# Side-chain choices for a nanobody against a TetR family regulator

A lone tryptophan stands out in this site on a TetR family transcriptional regulator, amid mostly helical surface rich in charged side chains. The sequence used may be just one domain of the protein, and the binder was a 121-residue nanobody (VHH).

Target: MARPRQFDEERAVDAAMRAFWLAGYEATSTQALCEATGLGRSSIYNTFTSKHDLFERALRRYMTAKNATTFELLDSDLDAKAKMRALLWQVVDAPEADPLGCLVVNSMVELAPHDPEVAATLREDQRRRLAALRDALESGRRAGEIDDRKSADELAHFMNATIAGMRVAARGGASRAALAAIAGTALDAL

Starting nanobody: QVQLVESGGGLVQAGGSLRLSCAASGYTYNIIRIGWFRQAPGKEREGVAAMIIYDGKTLYADSVKGRFTISRDKGKNTVYLQMDSLKPEDTATYYCAALYFTGSDGIKEQWGQGTQVTVSS

Folding the sequences together gives this model.
């Protein structure tokens, strides 16, 4: 079977991204990928080489898309606390239940301890995200918007970890009220 | 939630043109990809054109390349499908679909209700 055209290839990556997001890497079978993408097994391997390469492609697409929206917010004219509130409240304001979770956080938990290639991909993504957070927080510190007792780097790590933890809590069924309490506490620490 | 409303369908002679619109509302800043699919009676739904929001990359099915153009009006959260040199084979219900992030970074796909395009010879 010939390699699918570019439109169908990009759509297949999106379908795989959703499949991996729902079930995780290990639990997503080749059959599930065939069903999700509409491609036969040989087409998947001819186009993407392996399940692992398709996963890396899907993970990078997820990260690129998510970073674009996050970086646009962090580069906006909002003050620093408004930026952090918007990030935190994205998790609080999410519709309930289905579907839940962050592919980046889930992959970090599932794969990073034993998959060096995925771990490196996740570390580079984290480095970029922390730098964007640090820059927004430092601007806020210089403008007097953020408490200056902690460095912007320390606050960026705190915010990144808090948002990731809130996404895990949401996946575990945390109520809107519990997520709002976490978000409010995080804002108070700035 | 993203909501999608299509418009601009109708009856047109072969060789003619139509412009479809898809108005998006809700959490539109979280859209990853938005595009057009079509389904003719008795056939499976197929992709027509799509745009990747964060870099503006456009994708087209081979059957419409050179005839159809997808574009976006950032100010109005509206995506357009300009359809030129229409053929009877383009007759279908056209659907807008968007892939987007939920607030907890999940992935969801939303579909519009569809708009009919009929190309007569």
């Amino acid at each position: 079977m010939a390699r699918p055209r570019q439109f169908d290839e990009e759509r297949a990556v999106d379908a795989a991204m959703r499949a991996f997001w729902l079930a995780g890497y290990e639990a997503t079978s080749t059959q599930a990928l065939c069903e999700a993408t509409g491609l036969g097994r040989s087409s998947i391997y001819n186009t993407f080489t392996s399940k692992h390469d398709l996963f890396e492609r899907a993970l990078r697409r997820y990260m690129t898309a998510k970073n674009a929206t996050t970086f646009e917010l962090l580069d906006s004219d909002l003050d620093a606390k408004a930026k952090m509130r918007a990030l935190l409240w994205q998790v609080v304001d999410a519709p309930e239940a289905d579907p839940l979770g962050c592919l980046v956080v889930n992959s970090m938990v599932e794969l990073a301890p034993h998959d060096p290639e995925v771990a490196a991909t996740l570390r580079e993504d984290q480095r970029r995200r922390l730098a964007a957070l640090r820059d927004a927080l430092e601007s806020g510190r210089r403008a007097g918007e953020i408490d200056d007792r902690k460095s912007a780097d320390e606050l960026a790590h705190f915010m990144n970890a808090t948002i990731a933890g809130m996404r895990v809590a949401a996946r575990g069924g945390a109520s809107r009220a519990a997520l709002a309490a976490i978000a409010g506490t995080a804002l108070d620490a700035l | 939630q993203v909501q999608l409303v299509e418009s601009g369908g109708g009856l047109v002679q072969a060789g003619g043109s139509l412009r479809l619109s898809c108005a998006a509302s809700g959490y539109t800043y979280n859209i990853i990809r938005i595009g057009w699919f079509r389904q003719a009676p008795g056939k499976e739904r197929e992709g027509v054109a799509a745009m990747i929001i964060y870099d503006g990359k456009t994708l087209y099915a081979d059957s419409v390349k050179g005839r159809f153009t997808i574009s976006r009006d950032k100010g109005k959260n509206t995506v357009y499908l300009q359809m030129d040199s229409l053929k009877p084979e383009d007759t279908a219900t056209y659907y807008c679909a968007a892939l987007y992030f939920t607030g907890s970074d999940g992935i969801k796909e939303q579909w519009g209700q569809g708009t009919q395009v009929t190309v007569s010879s």

All structures and binding outcomes here were computed, not measured, and may be mistaken. Numbering runs sequentially along each chain, without an antibody scheme, and each candidate was built on and compared with the best design so far.

## 1. D105G

Binder D105, in CDR3, formed salt bridges with target K66 and R167, packed against K66, C102 and R167, and hydrogen-bonded to Y62 through backbone. With glycine there, the model found binding about as likely as before, and the starting design was kept. Only the bond to Y62 remained, so the salt bridges were apparently dispensable, or glycine's flexibility made up for them.

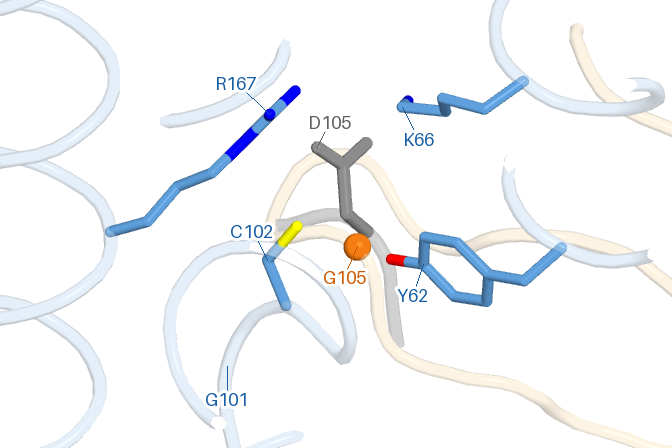
D105G with the old side chain in gray, the new residue in orange, and target Y62, K66, G101, C102 and R167 in blue. The close-ups each come from a single predicted structure, whose polar contacts are dashed; the discussion ignores those that don't recur across predictions.

## 2. F101L

The ring of binder F101, in CDR3, lay against target Y62, A65 and K66. Leucine made binding far less likely by the model, which could not place this candidate with confidence. Leucine is hydrophobic too, but probably could not cover this helical patch as a broad, flat ring did.

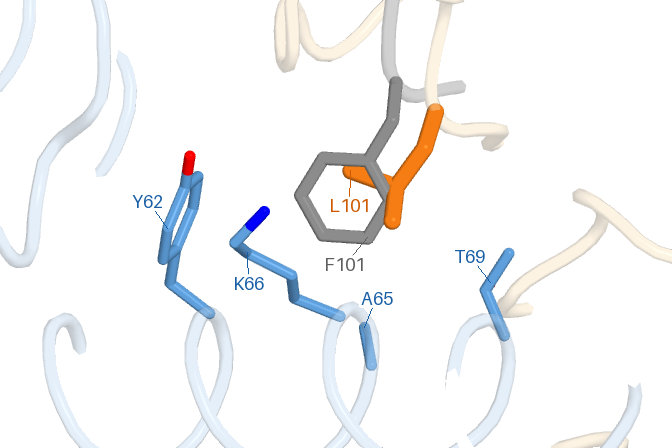
F101L beside target Y62, A65, K66 and T69.

## 3. I107W

Binder I107, also in CDR3, nestled against target M17, W21 and Y62, with a backbone hydrogen bond to R18. The tryptophan candidate was predicted to be much less likely to bind. No reliable complex emerged, perhaps because an indole was too bulky for a space already lined with large side chains.

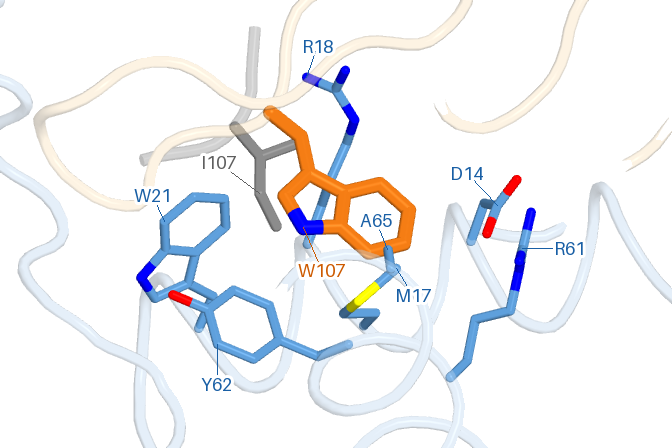
I107W among target M17, R18, W21 and Y62.

## 4. G106A

Binder G106 held CDR3 to a target loop through a backbone-to-backbone hydrogen bond with target G101. Adding a methyl group left the nanobody less likely to bind, according to the model. Alanine touched target W21 and D98 but lost the hydrogen bond, which suggests that even a small side chain disturbed the close approach of the backbones.

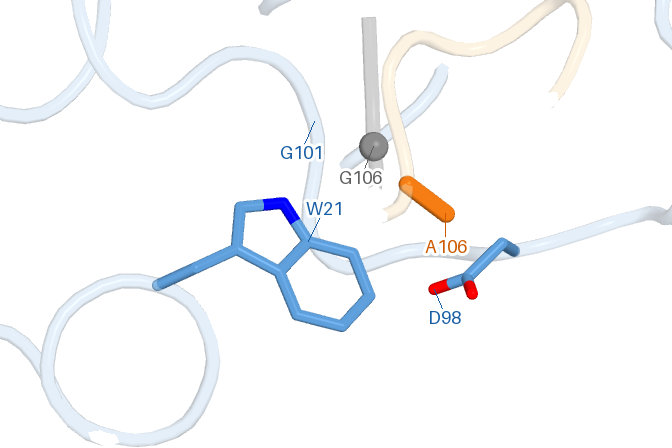
G106A near target W21, D98 and G101.

## 5. I107Y

Tyrosine replaced binder I107 and its packing against target M17, W21 and Y62. The modelled likelihood of binding fell sharply, and the binding arrangement became uncertain. As with tryptophan, a rigid ring seemed a poor match for this hollow, despite the aromatic neighbours.

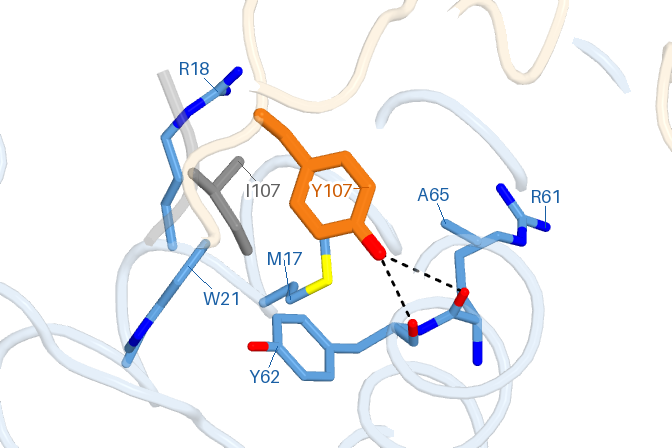
I107Y with target M17, R18, W21 and Y62.

## 6. G103N

Binder G103, in CDR3, only grazed target Q90, V91 and A94. Asparagine left the candidate about as likely to bind in the model, and was not carried forward. It rested against target A94, so this edge of the interface seemed to have room for a side chain but little to offer this one.

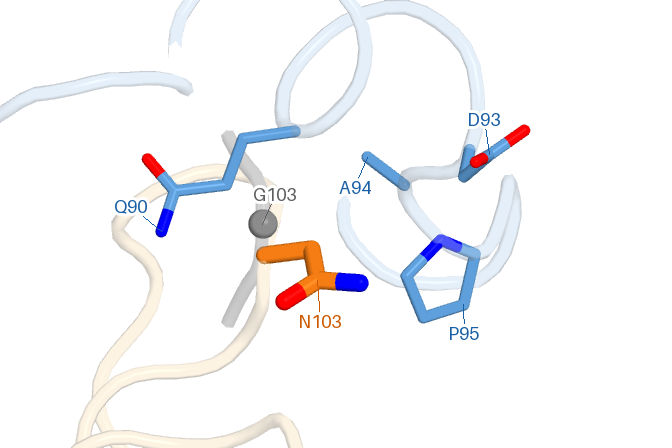
G103N alongside target Q90, D93, A94 and P95.

## 7. G106L

This substitution put leucine at binder G106, whose backbone bonded to that of target G101. By the model, binding became far less likely. There was no trustworthy structure to inspect, but the progression from glycine to alanine to leucine pointed to a position with very little room.

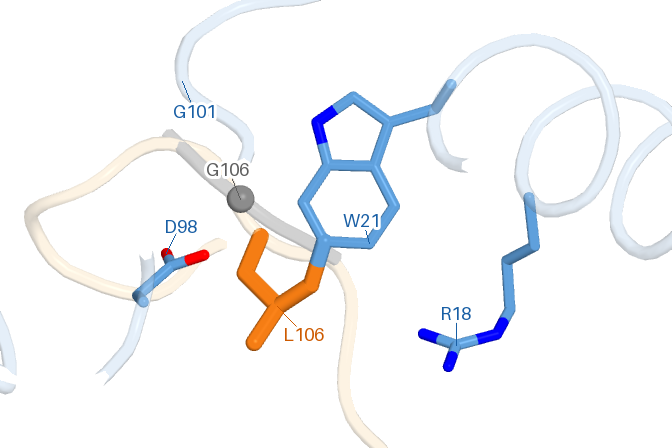
G106L with target R18, W21, D98 and G101.

## 8. D105T

Threonine took the place of binder D105, the partner of target K66, R167, Y62 and C102. The candidate came out much less likely to bind, and the model settled on no convincing complex. Lost charge alone was a poor explanation, since glycine had been tolerated. Aspartate and glycine both accept backbone angles that β-branched threonine resists, so loop shape may have been the issue.

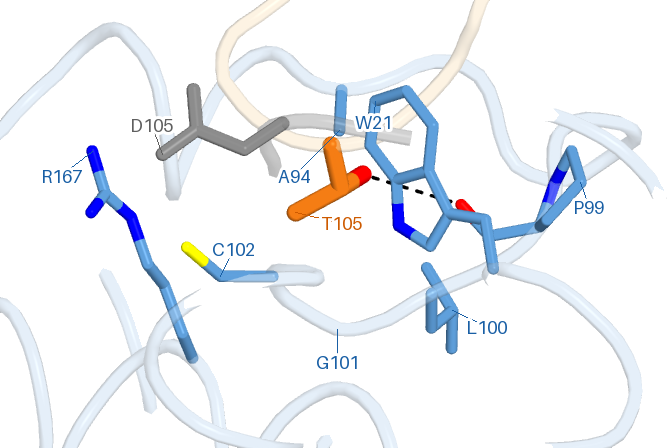
D105T near target W21, G101, C102 and R167.

## 9. R33T

Binder R33, in CDR1, packed and formed a salt bridge with target D14, but also sat close to the like charge of target R61. With threonine, the model judged the nanobody more likely to bind, and this became the best design so far.

T33 hydrogen-bonded to target D14. Elsewhere, binder I32 gained packing against target M17 and R61, and framework F37 against target F7. The short, neutral side chain probably relieved the repulsion and let the surfaces settle together while still giving D14 a polar partner.

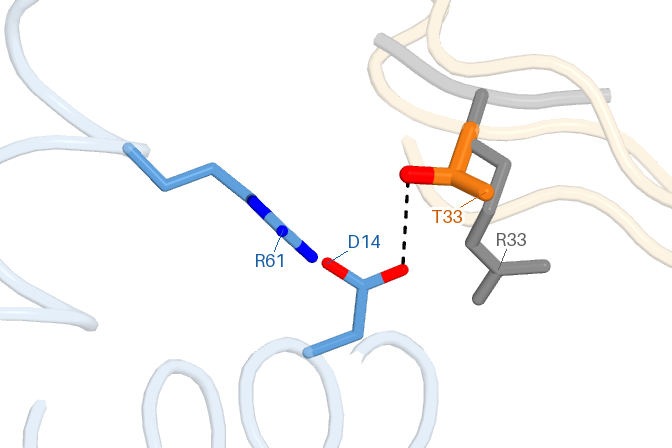
R33T with target D14 and R61.

## 10. I107Q

In the R33T design, binder I107 packed against target M17, R18, W21 and Y62 and kept its backbone bond to R18. Glutamine there was far less likely to bind by the model, with no dependable placement on the target. It is much slimmer than the aromatics, so the likely problem was a polar amide in largely hydrophobic surroundings.

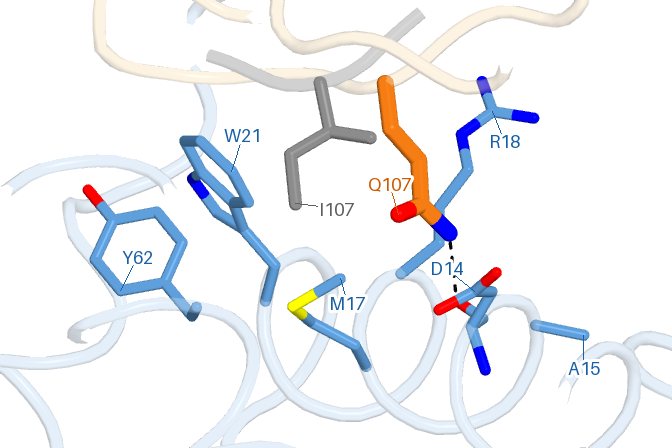
I107Q among target M17, R18, W21 and Y62.

## 11. D105K

Lysine reversed the charge of binder D105, which was still paired with target K66 and R167. Binding was predicted to be far less likely, and the complex could not be modelled confidently. A positive side chain would be expected to repel those former partners, and lysine's length may have added crowding.

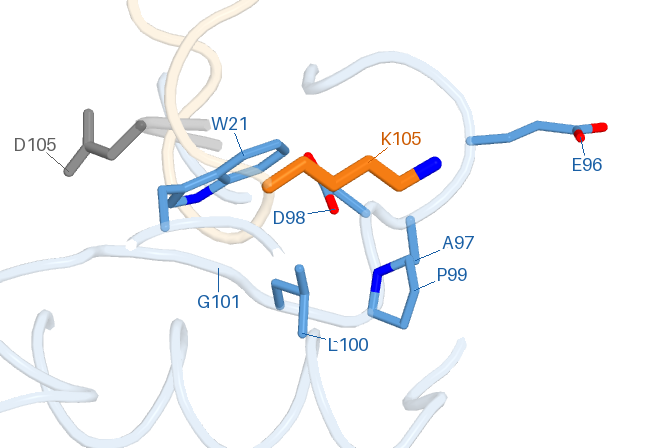
D105K laid onto the earlier design's pose, near target W21, D98, L100 and G101.

## 12. T33V

Binder T33 hydrogen-bonded to target D14, and valine swapped its hydroxyl for a methyl. That small change made the candidate much less likely to bind in the model, leaving its position on the target unresolved. Because the two residues are nearly the same shape, the hydroxyl probably mattered: valine would face the carboxylate with nothing to donate.

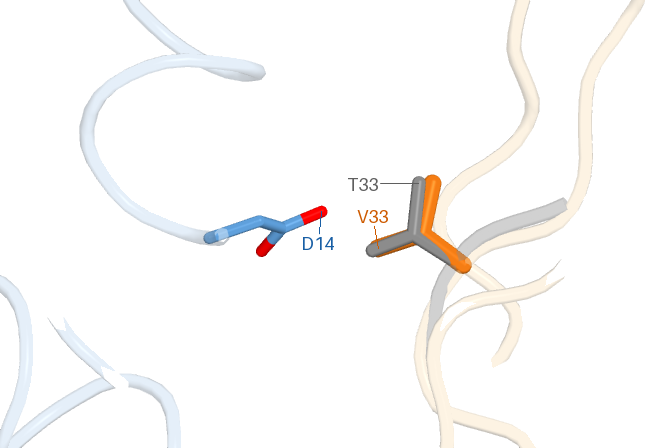
T33V laid onto the earlier design's pose, next to target D14.

## 13. I107R

Arginine was placed at binder I107, in the hollow formed by target M17, R18, W21 and Y62. The model rated binding far less likely and offered no credible arrangement. A long, charged side chain would be costly to bury there, especially beside positively charged R18.

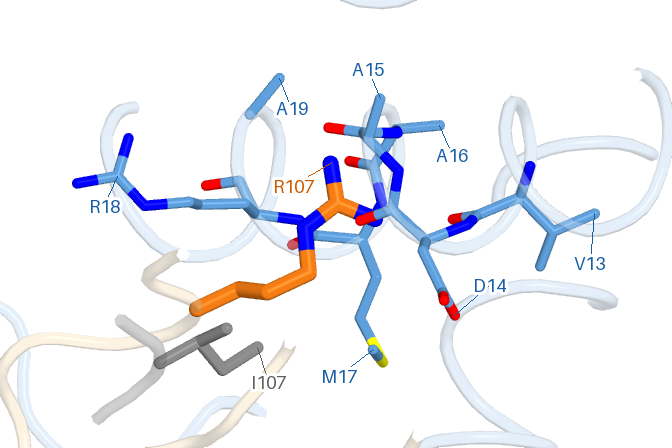
I107R laid onto the earlier design's pose, against target D14, M17 and R18.

## 14. T33Y

Tyrosine put a hydroxyl on a much longer side chain at binder T33, the hydrogen-bond partner of target D14. The predicted chance of binding dropped steeply.

Y33 packed against target R11 and D14, but its hydrogen bond went to R11. Binder Y54 picked up target A68, while binder I32 lost M17 and R61. The ring seemingly overshot D14 and shifted CDR1, so a hydroxyl appeared useful only at the right reach.

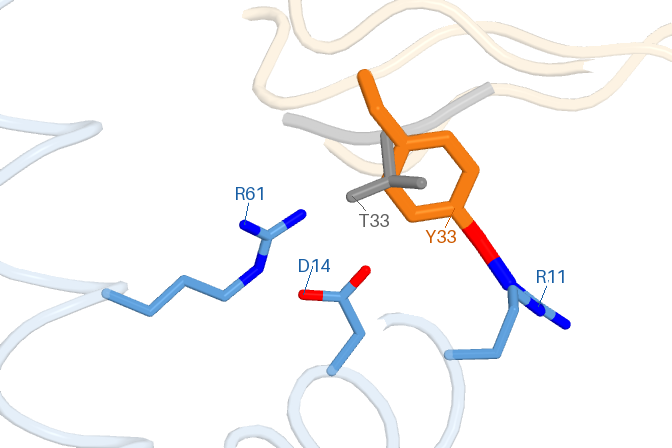
T33Y with target R11, D14 and R61.

## 15. I107V

Valine trimmed one carbon from binder I107, which lay against target M17, R18, W21 and Y62. This candidate was more likely to bind, by the model, and the substitution was kept. V107 touched the same residues and retained the backbone bond to R18, so the contacts did not explain the gain. A smaller branched side chain may simply have fitted with less strain.

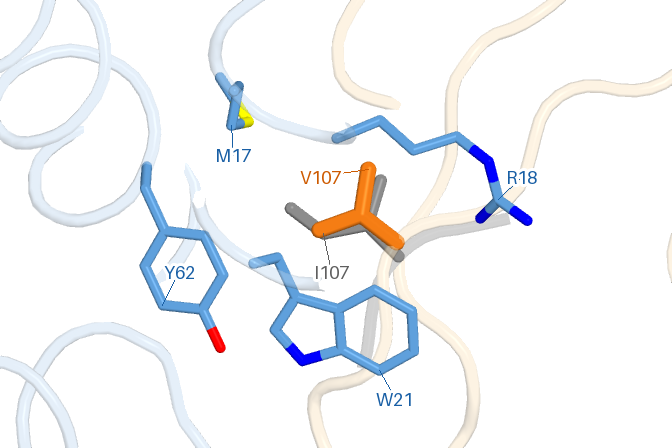
I107V among target M17, R18, W21 and Y62.

## What this target wants from a binder

The best design overall was R33T+I107V. The model found it far more likely to bind than the starting nanobody and was confident of its interface.

Final nanobody: QVQLVESGGGLVQAGGSLRLSCAASGYTYNIITIGWFRQAPGKEREGVAAMIIYDGKTLYADSVKGRFTISRDKGKNTVYLQMDSLKPEDTATYYCAALYFTGSDGVKEQWGQGTQVTVSS

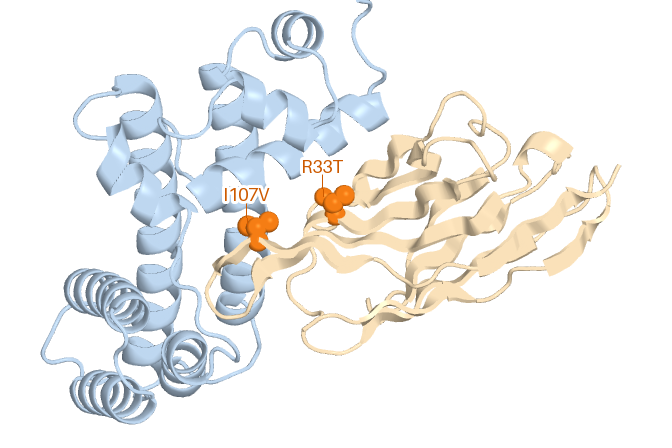
The whole final complex, with the target in pale blue, the binder in pale orange and the side chains changed from the start as orange spheres.

Several untested binder positions supported the modelled interface. F37, A50 and L59 gathered around target F7, while I32 and Y54 covered target R61 and A65. Binder K57, D62, K108 and E109 formed salt bridges with target E10, R5, E96 and R11, respectively.

In CDR3, the predictions favor a small, branched hydrophobic residue at binder 107 against target M17, R18, W21 and Y62. Valine did best, while the aromatic, polar and charged replacements all did badly. They also favor phenylalanine over leucine at binder 101, and glycine at binder 106, whose backbone bonded to target D98 in the final design. Binder 105 accepted aspartate or glycine, and binder 103 was indifferent to asparagine.

In CDR1, the predictions favor a short, neutral hydrogen-bond donor at binder 33, facing target D14. They argue against a nonpolar or bulky residue there, positive charge near target R61, threonine or lysine at binder 105, and added bulk at binder 106 or 107.